# Side-chain replacements in an antibody against Sutterella CyaY

The antibody Fv studied here covers a patch of β-strands and adjoining loops on the Sutterella protein CyaY, with a helix at one edge. The surface mixes nonpolar side chains, exposed backbone and charged groups.

Target sequence: MDETKFLELADAELNRLQDAIESESDDAECTRSGNVLSIVTDDGPEVVVNIQTPMREIWLASLRGGYHFRLEGGVWKERRTGETLEARLRAAMKP

Starting design: VH: EVQLVQSGAEVKKPGESLKISCKGSGYDVDIPVAGWVRQMPGKGLEWMGIILTLSSETRYSPSFQGQVTISADKSITTAYLQWSSLKASDTAMYYCARLDSLDFPWQVTLWGQGTLVTVSS VL: DIVMTQTPLSSPVTLGQPASISCRSSQSLLDSYGDNQLSWLQQRPGQPPRLLIYEASNRFSGVPDRFSGSGAGTDFTLKISRVEAEDVGVYYCMQALDVPRTFGGGTKVEIK

Here is the predicted structure of the unmutated complex.
Amino acid sequence: MDETKFLELADAELNRLQDAIESESDDAECTRSGNVLSIVTDDGPEVVVNIQTPMREIWLASLRGGYHFRLEGGVWKERRTGETLEARLRAAMKP
Amino acid sequence: EVQLVQSGAEVKKPGESLKISCKGSGYDVDIPVAGWVRQMPGKGLEWMGIILTLSSETRYSPSFQGQVTISADKSITTAYLQWSSLKASDTAMYYCARLDSLDFPWQVTLWGQGTLVTVSS
Amino acid sequence: DIVMTQTPLSSPVTLGQPASISCRSSQSLLDSYGDNQLSWLQQRPGQPPRLLIYEASNRFSGVPDRFSGSGAGTDFTLKISRVEAEDVGVYYCMQALDVPRTFGGGTKVEIK
């Protein structure tokens, strides 16, 4: 995938996730800085979602764990399990 | 080749301060979580704490909370372990470790070579 | 904190014979994805630890197939099917479910 197209799709996904979380949760504080989306809740660990352009991936991390996602069939999926970025993010936000 | 390189052995007196380092080098890495592990002479391994280097969020094991400071400089991929006032009981081997994603979740796949800290009068 | 209890403390083994090490946790290590977050580490004399097994049964890259992990919940086992001279060292279990991580007390494997 060409870099410009990757960045457009990855940026759109981070924006979509931020909007979804902010609309659903009064507790979540999201901060977007360039390729990095940071999500802080009252009770859960801080979760960081960042765009890794050289790898054509989106990465998710917290003190609990980390995951890598690639775009497959229009969905950002983890290669090992096929789990979606959104599913992993919501799980990672839990206390 | 990805490596964790720790600062050299230290011989200190009680009451002195100390900051030891662990620097990552090499090829593309996951978002790192770094940790510090103590091994007292002839004893087992003890987690001291961990840090998410992108955010600086830190979690200490209870017996080390308030005893040491764990920090990171994400611009140079370096984690630090720091004492404001060393005690003789701090004499130990200190290992850094990086917690990488190996398909999920937390795997400690990289270890530093160790830093021997000797504190004696 | 999750307490990890390891037995035996010492396992002298005749070269070529099997070794078995047990690890028990104070609470279940099953995570919300159905994986048991238990790792096994090896520390050879004078060396830092290295990862052998993750998620109870998965061998890390480069680990010989004579090492196998099993168990679930609170009870886990590391087996070495045929101990070689290079397997001398101390073996630790470590829970990877929660922070802070915690280690078992270690099992020394040595050739008798």
């Amino acid at each position: 995938m060409d870099e410009t197209k990757f960045l457009e799709l990855a940026d759109a996904e981070l924006n979509r996730l931020q909007d979804a979380i902010e609309s659903e949760s009064d507790d979540a504080e999201c901060t977007r800085s360039g390729n990095v989306l940071s999500i802080v809740t009252d009770d859960g660990p801080e979760v960081v979602v960042n765009i890794q352009t050289p790898m054509r991936e989106i990465w998710l991390a917290s003190l609990r764990g980390g995951y890598h996602f690639r775009l497959e069939g229009g969905v950002w999926k983890e290669r090992r399990t096929g789990e979606t970025l959104e599913a992993r993010l919501r799980a990672a936000m839990k206390p | 080749e990805v490596q964790l390189v720790q600062s050299g052995a230290e011989v200190k007196k009680p009451g002195e301060s100390l900051k030891i380092s662990c620097k990552g080098s090499g090829y593309d890495v996951d978002i790192p979580v770094a940790g510090w592990v103590r091994q007292m002479p002839g004893k087992g391994l003890e987690w001291m704490g961990i840090i998410l280097t992108l955010s600086s969020e830190t979690r200490y094991s209870p017996s080390f909370q308030g005893q040491v400071t764990i920090s990171a400089d994400k611009s140079i991929t370096t984690a630090y372990l720091q004492w404001s006032s060393l005690k003789a009981s701090d004499t130990a081997m200190y290992y850094c470790a990086r917690l990488d994603s190996l398909d999920f979740p937390w795997q400690v796949t990289l270890w530093g070579q160790g830093t021997l800290v000797t504190v004696s009068s | 904190d999750i307490v990890m209890t390891q037995t035996p403390l010492s396992s002298p083994v005749t070269l070529g014979q099997p070794a078995s090490i047990s690890c028990r946790s104070s609470q279940s290590l099953l995570d919300s994805y159905g994986d048991n977050q238990l790792s096994w580490l090896q520390q050879r004399p004078g060396q830092p630890p290295r990862l052998l097994i993750y998620e109870a049964s998965n061998r890390f890259s480069g680990v010989p197939d004579r090492f196998s992990g099993s168990g679930a919940g609170t009870d886990f086992t590391l087996k070495i099917s045929r101990v070689e001279a290079e397997d001398v060292g101390v073996y630790y279990c470590m829970q990877a479910l929660d922070v802070p991580r915690t280690f078992g007390g270690g099992t020394k494997v040595e050739i008798k």

All structures and outcomes here come from computational predictions of the interface, with no affinities measured. Numbering is sequential along each chain, and antibody residues are marked VH or VL.

At the start, VH Ile50, Leu52 and Glu57 of CDR-H2 gather around CyaY Leu63. CDR-H3 lies along CyaY Arg64 to Tyr67 and reaches Arg80, while VL Tyr33 rests against CyaY Arg88 and Ala91. Each design is built from, and compared with, the best so far, called the current lead.

## VH Leu52→Gln + VH Ser101→Tyr

VH Leu52 sits against CyaY Ala61, Ser62 and Leu63, and VH Ser101 hydrogen-bonds to the backbone of CyaY Gly66. Replacing both gives a predicted loss, so neither change is kept. No reliable binding geometry emerges. Added polarity in a nonpolar contact or added bulk near the target backbone could be responsible.

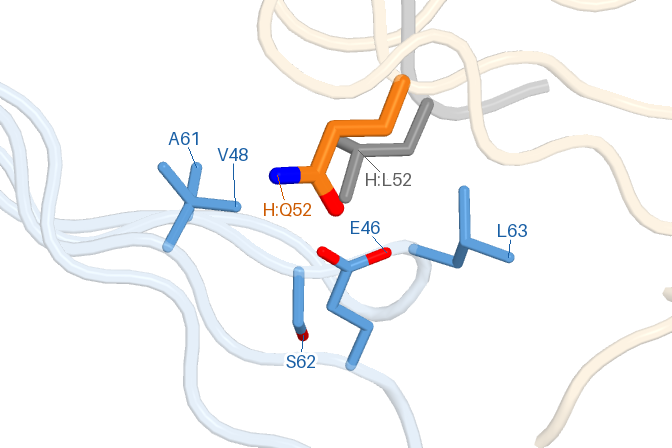
VH Leu52→Gln, with the old side chain gray, the new one orange, and CyaY residues including Ala61, Ser62 and Leu63 blue. These views use one predicted model apiece and draw its polar contacts as dashes; some don't hold up in repeat predictions, and the text doesn't count them.

## VH Phe104→Trp + VL Leu97→Arg

VH Phe104 in CDR-H3 leans on CyaY Tyr67, while VL Leu97 in CDR-L3 grazes CyaY Arg64. This design ranks about level with the current lead, which stays. The tryptophan lies against CyaY Arg80 instead, and the new arginine finds no lasting partner. One aromatic contact may simply substitute for another.

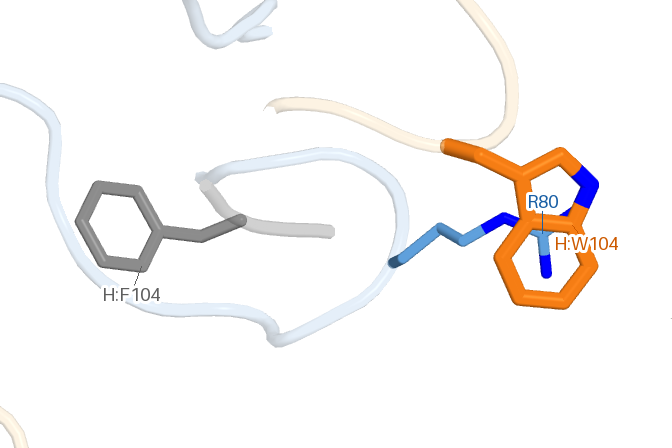
VH Phe104→Trp beside CyaY Arg80, with the old binder laid onto the new pose.

## VH Leu52→Trp

The leucine facing CyaY Ala61 to Leu63 now becomes a bulky aromatic residue. The predicted loss is large, and leucine stays. The antibody can no longer be placed with confidence. Both replacements at this position are consistent with a snug site suited to a medium-sized aliphatic side chain.

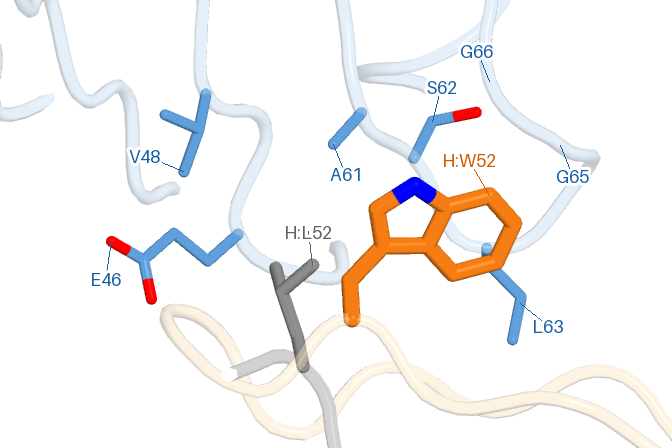
VH Leu52→Trp among CyaY residues including Ala61, Ser62 and Leu63.

## VH Ser101→Ala

Alanine removes the hydroxyl from the CDR-H3 serine that bonds to CyaY Gly66. The ranking is essentially unchanged, and the current lead is retained. Alanine only brushes CyaY His68, suggesting that the hydrogen bond contributes little net stability.

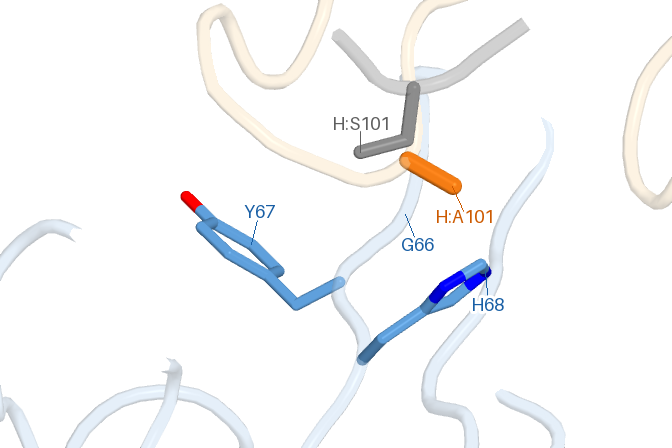
VH Ser101→Ala near CyaY Gly66, Tyr67 and His68.

## VH Ser101→Met

A long, flexible side chain takes the same place beside CyaY Gly66. This design is expected to be a weaker binder and is set aside. Its pose is uncertain. Since alanine is tolerated, whereas designs with methionine or tyrosine rank lower, limited room is a likelier explanation than the missing hydrogen bond.

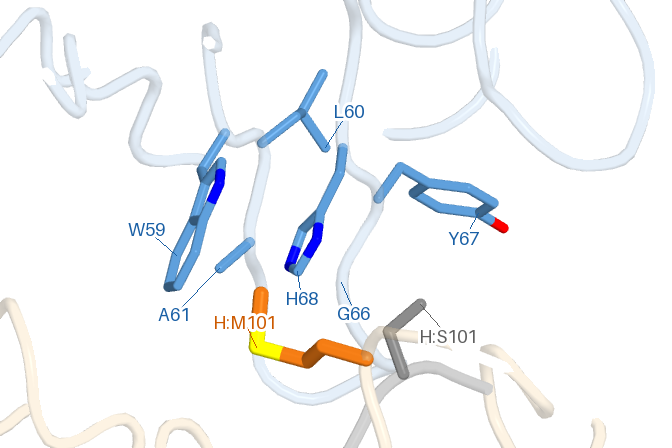
VH Ser101→Met with CyaY Trp59 to Ala61 and Gly66 to His68.

## VL Leu97→Asp

A negative charge replaces the leucine that skims CyaY Arg64. Predicted binding stays about the same, as does the choice of lead. Aspartate could in principle pair with arginine, but here it makes no persistent target contact.

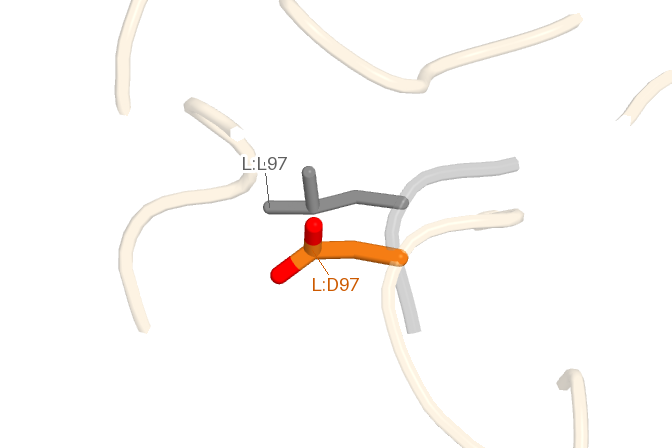
VL Leu97→Asp, with no CyaY residue close enough to draw.

## VH Ser55→Thr

VH Ser55 in CDR-H2 makes glancing contact with CyaY Glu46 and Val48. Adding a methyl group is neutral in silico and is not carried forward. Threonine rests on CyaY Glu46. Elsewhere, VH Val33 meets CyaY Leu63, VH Asp100 hydrogen-bonds to CyaY His68, and VH Phe104 reaches CyaY Arg80. Extra contacts evidently need not raise a design's rank.

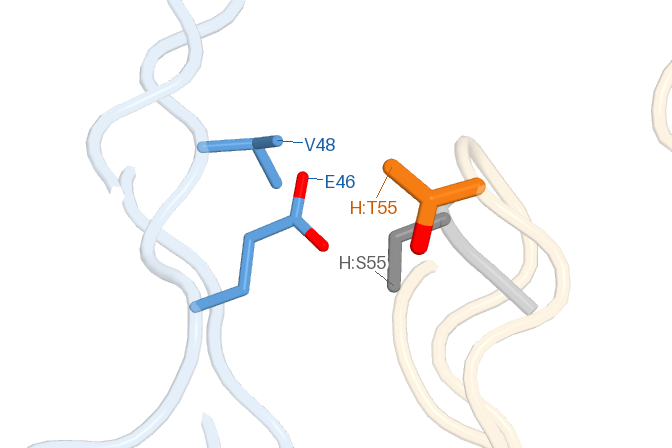
VH Ser55→Thr beside CyaY Glu46 and Val48.

## VL Leu97→Lys

The leucine at the fringe of CyaY Arg64 now gives way to a positive charge. Neither gain nor loss is predicted, so leucine remains. Lysine has no stable partner, although VH Leu102 gains contact with CyaY Trp59. Tolerance of either charge suggests that VL position 97 is peripheral.

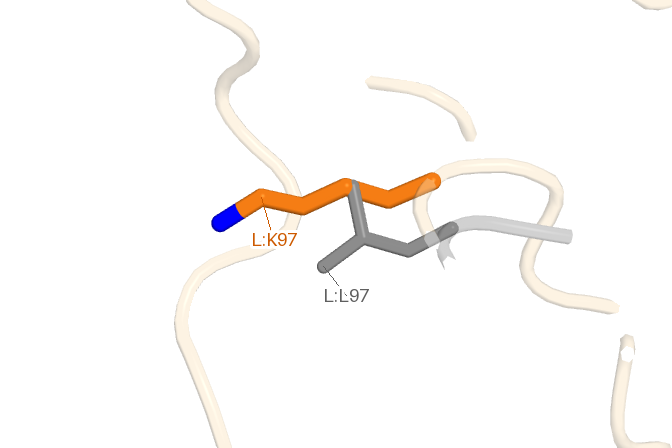
VL Leu97→Lys, with no CyaY residue near enough to show.

## VH Asp28→Ile + VH Val33→Ala

In CDR-H1, VH Asp28 has no consistent target contact, and VH Val33 lightly touches CyaY Ser62 and Leu63. The pair underperforms in silico and is dropped. Without a dependable pose, contacts cannot explain the result, though either replacement might disturb the loop's shape.

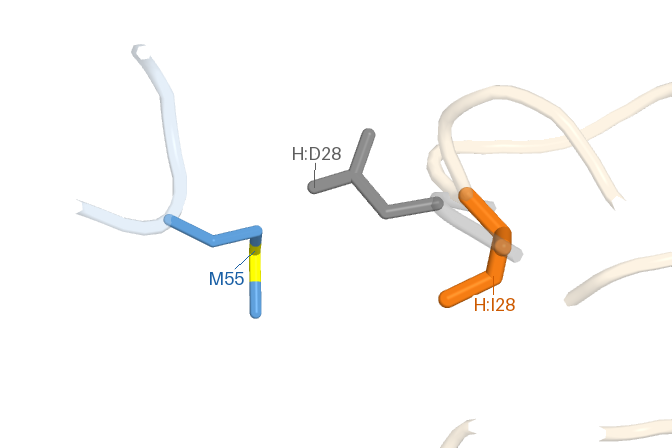
VH Asp28→Ile with CyaY Met55.

## VH Phe104→His + VH Pro105→Tyr

These CDR-H3 neighbors face CyaY Tyr67, against which the phenylalanine rests, and Arg64, which the proline just reaches. The result is a large predicted gain, and this design becomes the current lead.

VH His104 keeps the Tyr67 contact, presses against and hydrogen-bonds to CyaY Glu78, and forms a backbone-to-backbone hydrogen bond with CyaY Gly66. VH Tyr105 only grazes Arg64, while VH Ser55 settles onto CyaY Glu46. Histidine plausibly suits this site by combining a flat ring with polar nitrogens, and removing proline may let the loop adjust. Neither replacement is tested alone, so the credit belongs to the pair.

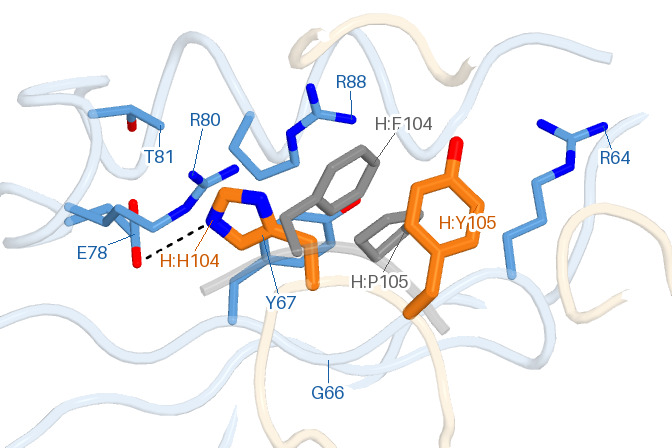
VH Phe104→His + VH Pro105→Tyr with CyaY residues including Arg64, Gly66, Tyr67 and Glu78.

## VH Asp103→Asn

In the current lead, VH Asp103 of CDR-H3 lies against CyaY Arg80 and forms a salt bridge with it. The neutral amide is predicted to stabilize the complex and is carried forward. Asparagine hydrogen-bonds to the same arginine. It may preserve a polar contact while costing less to strip of water than a charged carboxylate.

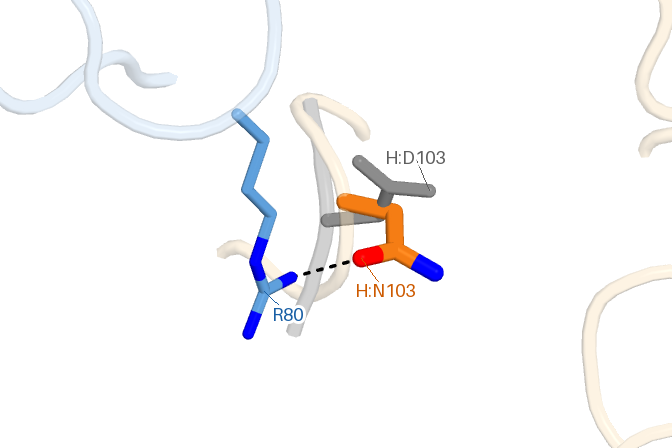
VH Asp103→Asn beside CyaY Arg80.

## VH Ser55→Thr with the revised CDR-H3

VH Ser55 now sits against CyaY Glu46, and threonine again replaces it. This time the design ranks lower, and serine stays. Threonine contacts CyaY Glu46 and Val48, but VH Leu54 loses contact with CyaY Asn50. With the loop seated closer, a previously harmless methyl group may displace its neighbor.

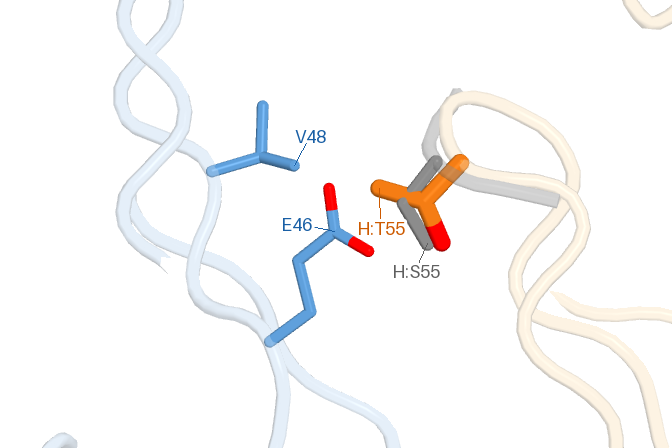
VH Ser55→Thr with CyaY Glu46 and Val48.

## VH Thr58→Met + VH Asn103→Trp

VH Thr58 in CDR-H2 brushes CyaY Leu63, and VH Asn103 hydrogen-bonds to CyaY Arg80. The new design is expected to be a much weaker binder and is discarded. Methionine remains marginal to Leu63, while tryptophan lies against Arg80 without the hydrogen bond. Losing that polar contact is a plausible cause, but methionine may also contribute.

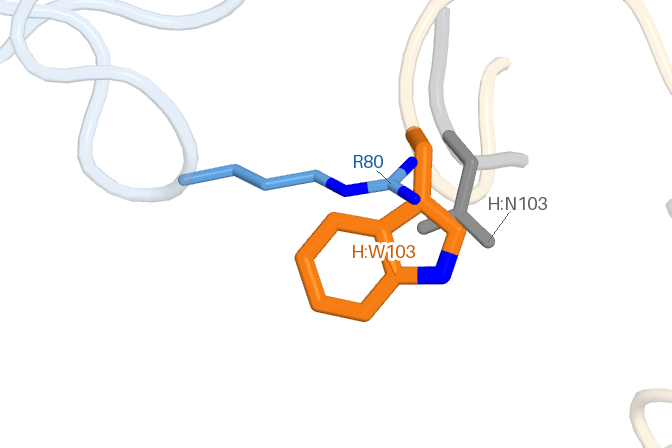
VH Asn103→Trp next to CyaY Arg80.

## VH Leu54→Val + VH Thr58→Ile

Within CDR-H2, VH Leu54 spans CyaY Val48 and Asn50, and VH Thr58 skims CyaY Leu63. Together the replacements are predicted to destabilize the complex, leaving the current lead in place. Valine reaches only Val48, and isoleucine gains no firmer hold on Leu63. As in the second VH Ser55→Thr design, a lower rank accompanies loss of the Asn50 contact, although the cause is not isolated.

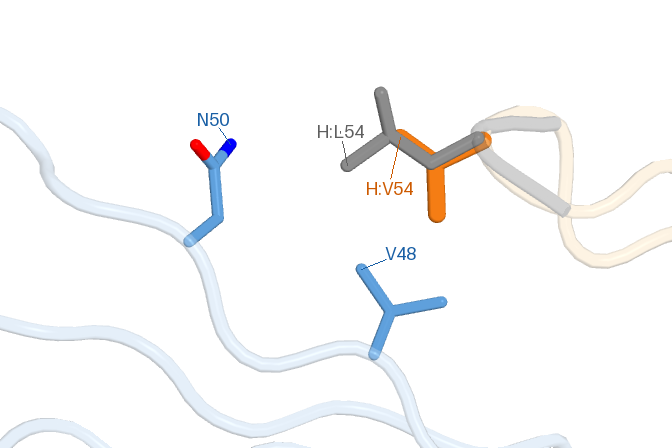
VH Leu54→Val with CyaY Val48 and Asn50.

## VH Val108→Pro

VH Val108, near the end of CDR-H3, has no sustained contact with CyaY. With proline there, the design outperforms the current lead in silico and takes its place. Proline makes no steady contact either, so direct interactions do not explain the gain. Its constrained backbone might favor the loop's bound shape.

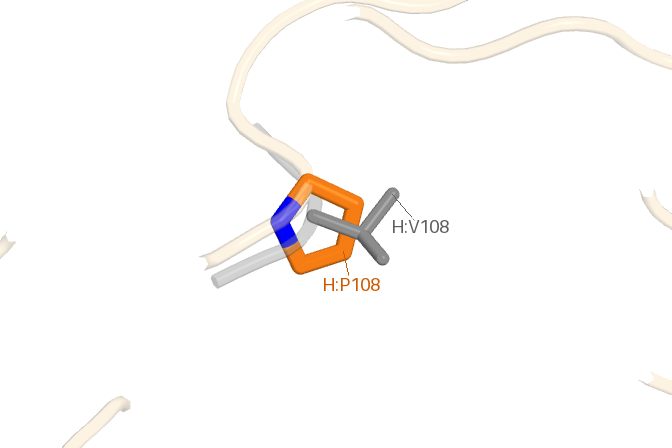
VH Val108→Pro, with no CyaY residue close enough to appear.

## The final design

The best design carries VH Asp103→Asn + VH Phe104→His + VH Pro105→Tyr + VH Val108→Pro, all in CDR-H3. It ranks far higher than the start, and its interface is predicted with confidence.

Final sequence: VH: EVQLVQSGAEVKKPGESLKISCKGSGYDVDIPVAGWVRQMPGKGLEWMGIILTLSSETRYSPSFQGQVTISADKSITTAYLQWSSLKASDTAMYYCARLDSLNHYWQPTLWGQGTLVTVSS VL: DIVMTQTPLSSPVTLGQPASISCRSSQSLLDSYGDNQLSWLQQRPGQPPRLLIYEASNRFSGVPDRFSGSGAGTDFTLKISRVEAEDVGVYYCMQALDVPRTFGGGTKVEIK

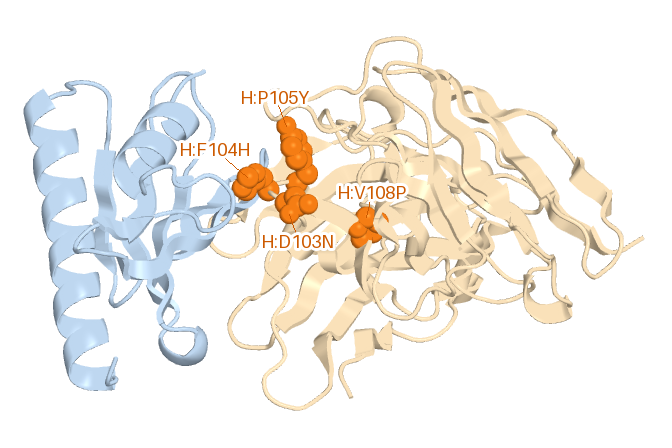
The final complex, with CyaY pale blue, the antibody pale orange, and side chains that differ from the start as orange spheres.

## What CyaY wants from a binder

The predictions favor aliphatic packing from CDR-H2: VH Ile50 and Leu52 at CyaY Leu63, and VH Leu54 long enough to span CyaY Val48 and Asn50. A small VH Ser55 suits the neighboring CyaY Glu46.

In CDR-H3, they favor a small residue at VH 101, a neutral amide at VH 103 beside CyaY Arg80, and VH His104, paired with VH Tyr105, engaging CyaY Gly66, Tyr67 and Glu78. Proline is preferred at VH 108. In the final model, VH Asn103 rests against CyaY Arg80 without its earlier hydrogen bond, and VL Asp35 supplies a salt bridge to that arginine. VH Trp106 covers CyaY Ala61, Gly65 and Gly66, and VL Tyr33 meets CyaY Thr81 and Arg88, though no design varies these last three antibody residues.

The predictions argue against bulk at VH 52 or 101 and, with the revised CDR-H3, threonine at VH 55. Paired replacements also cast doubt on glutamine at VH 52, valine at VH 54 and tryptophan at VH 103. Charge at VL 97 brings no predicted benefit.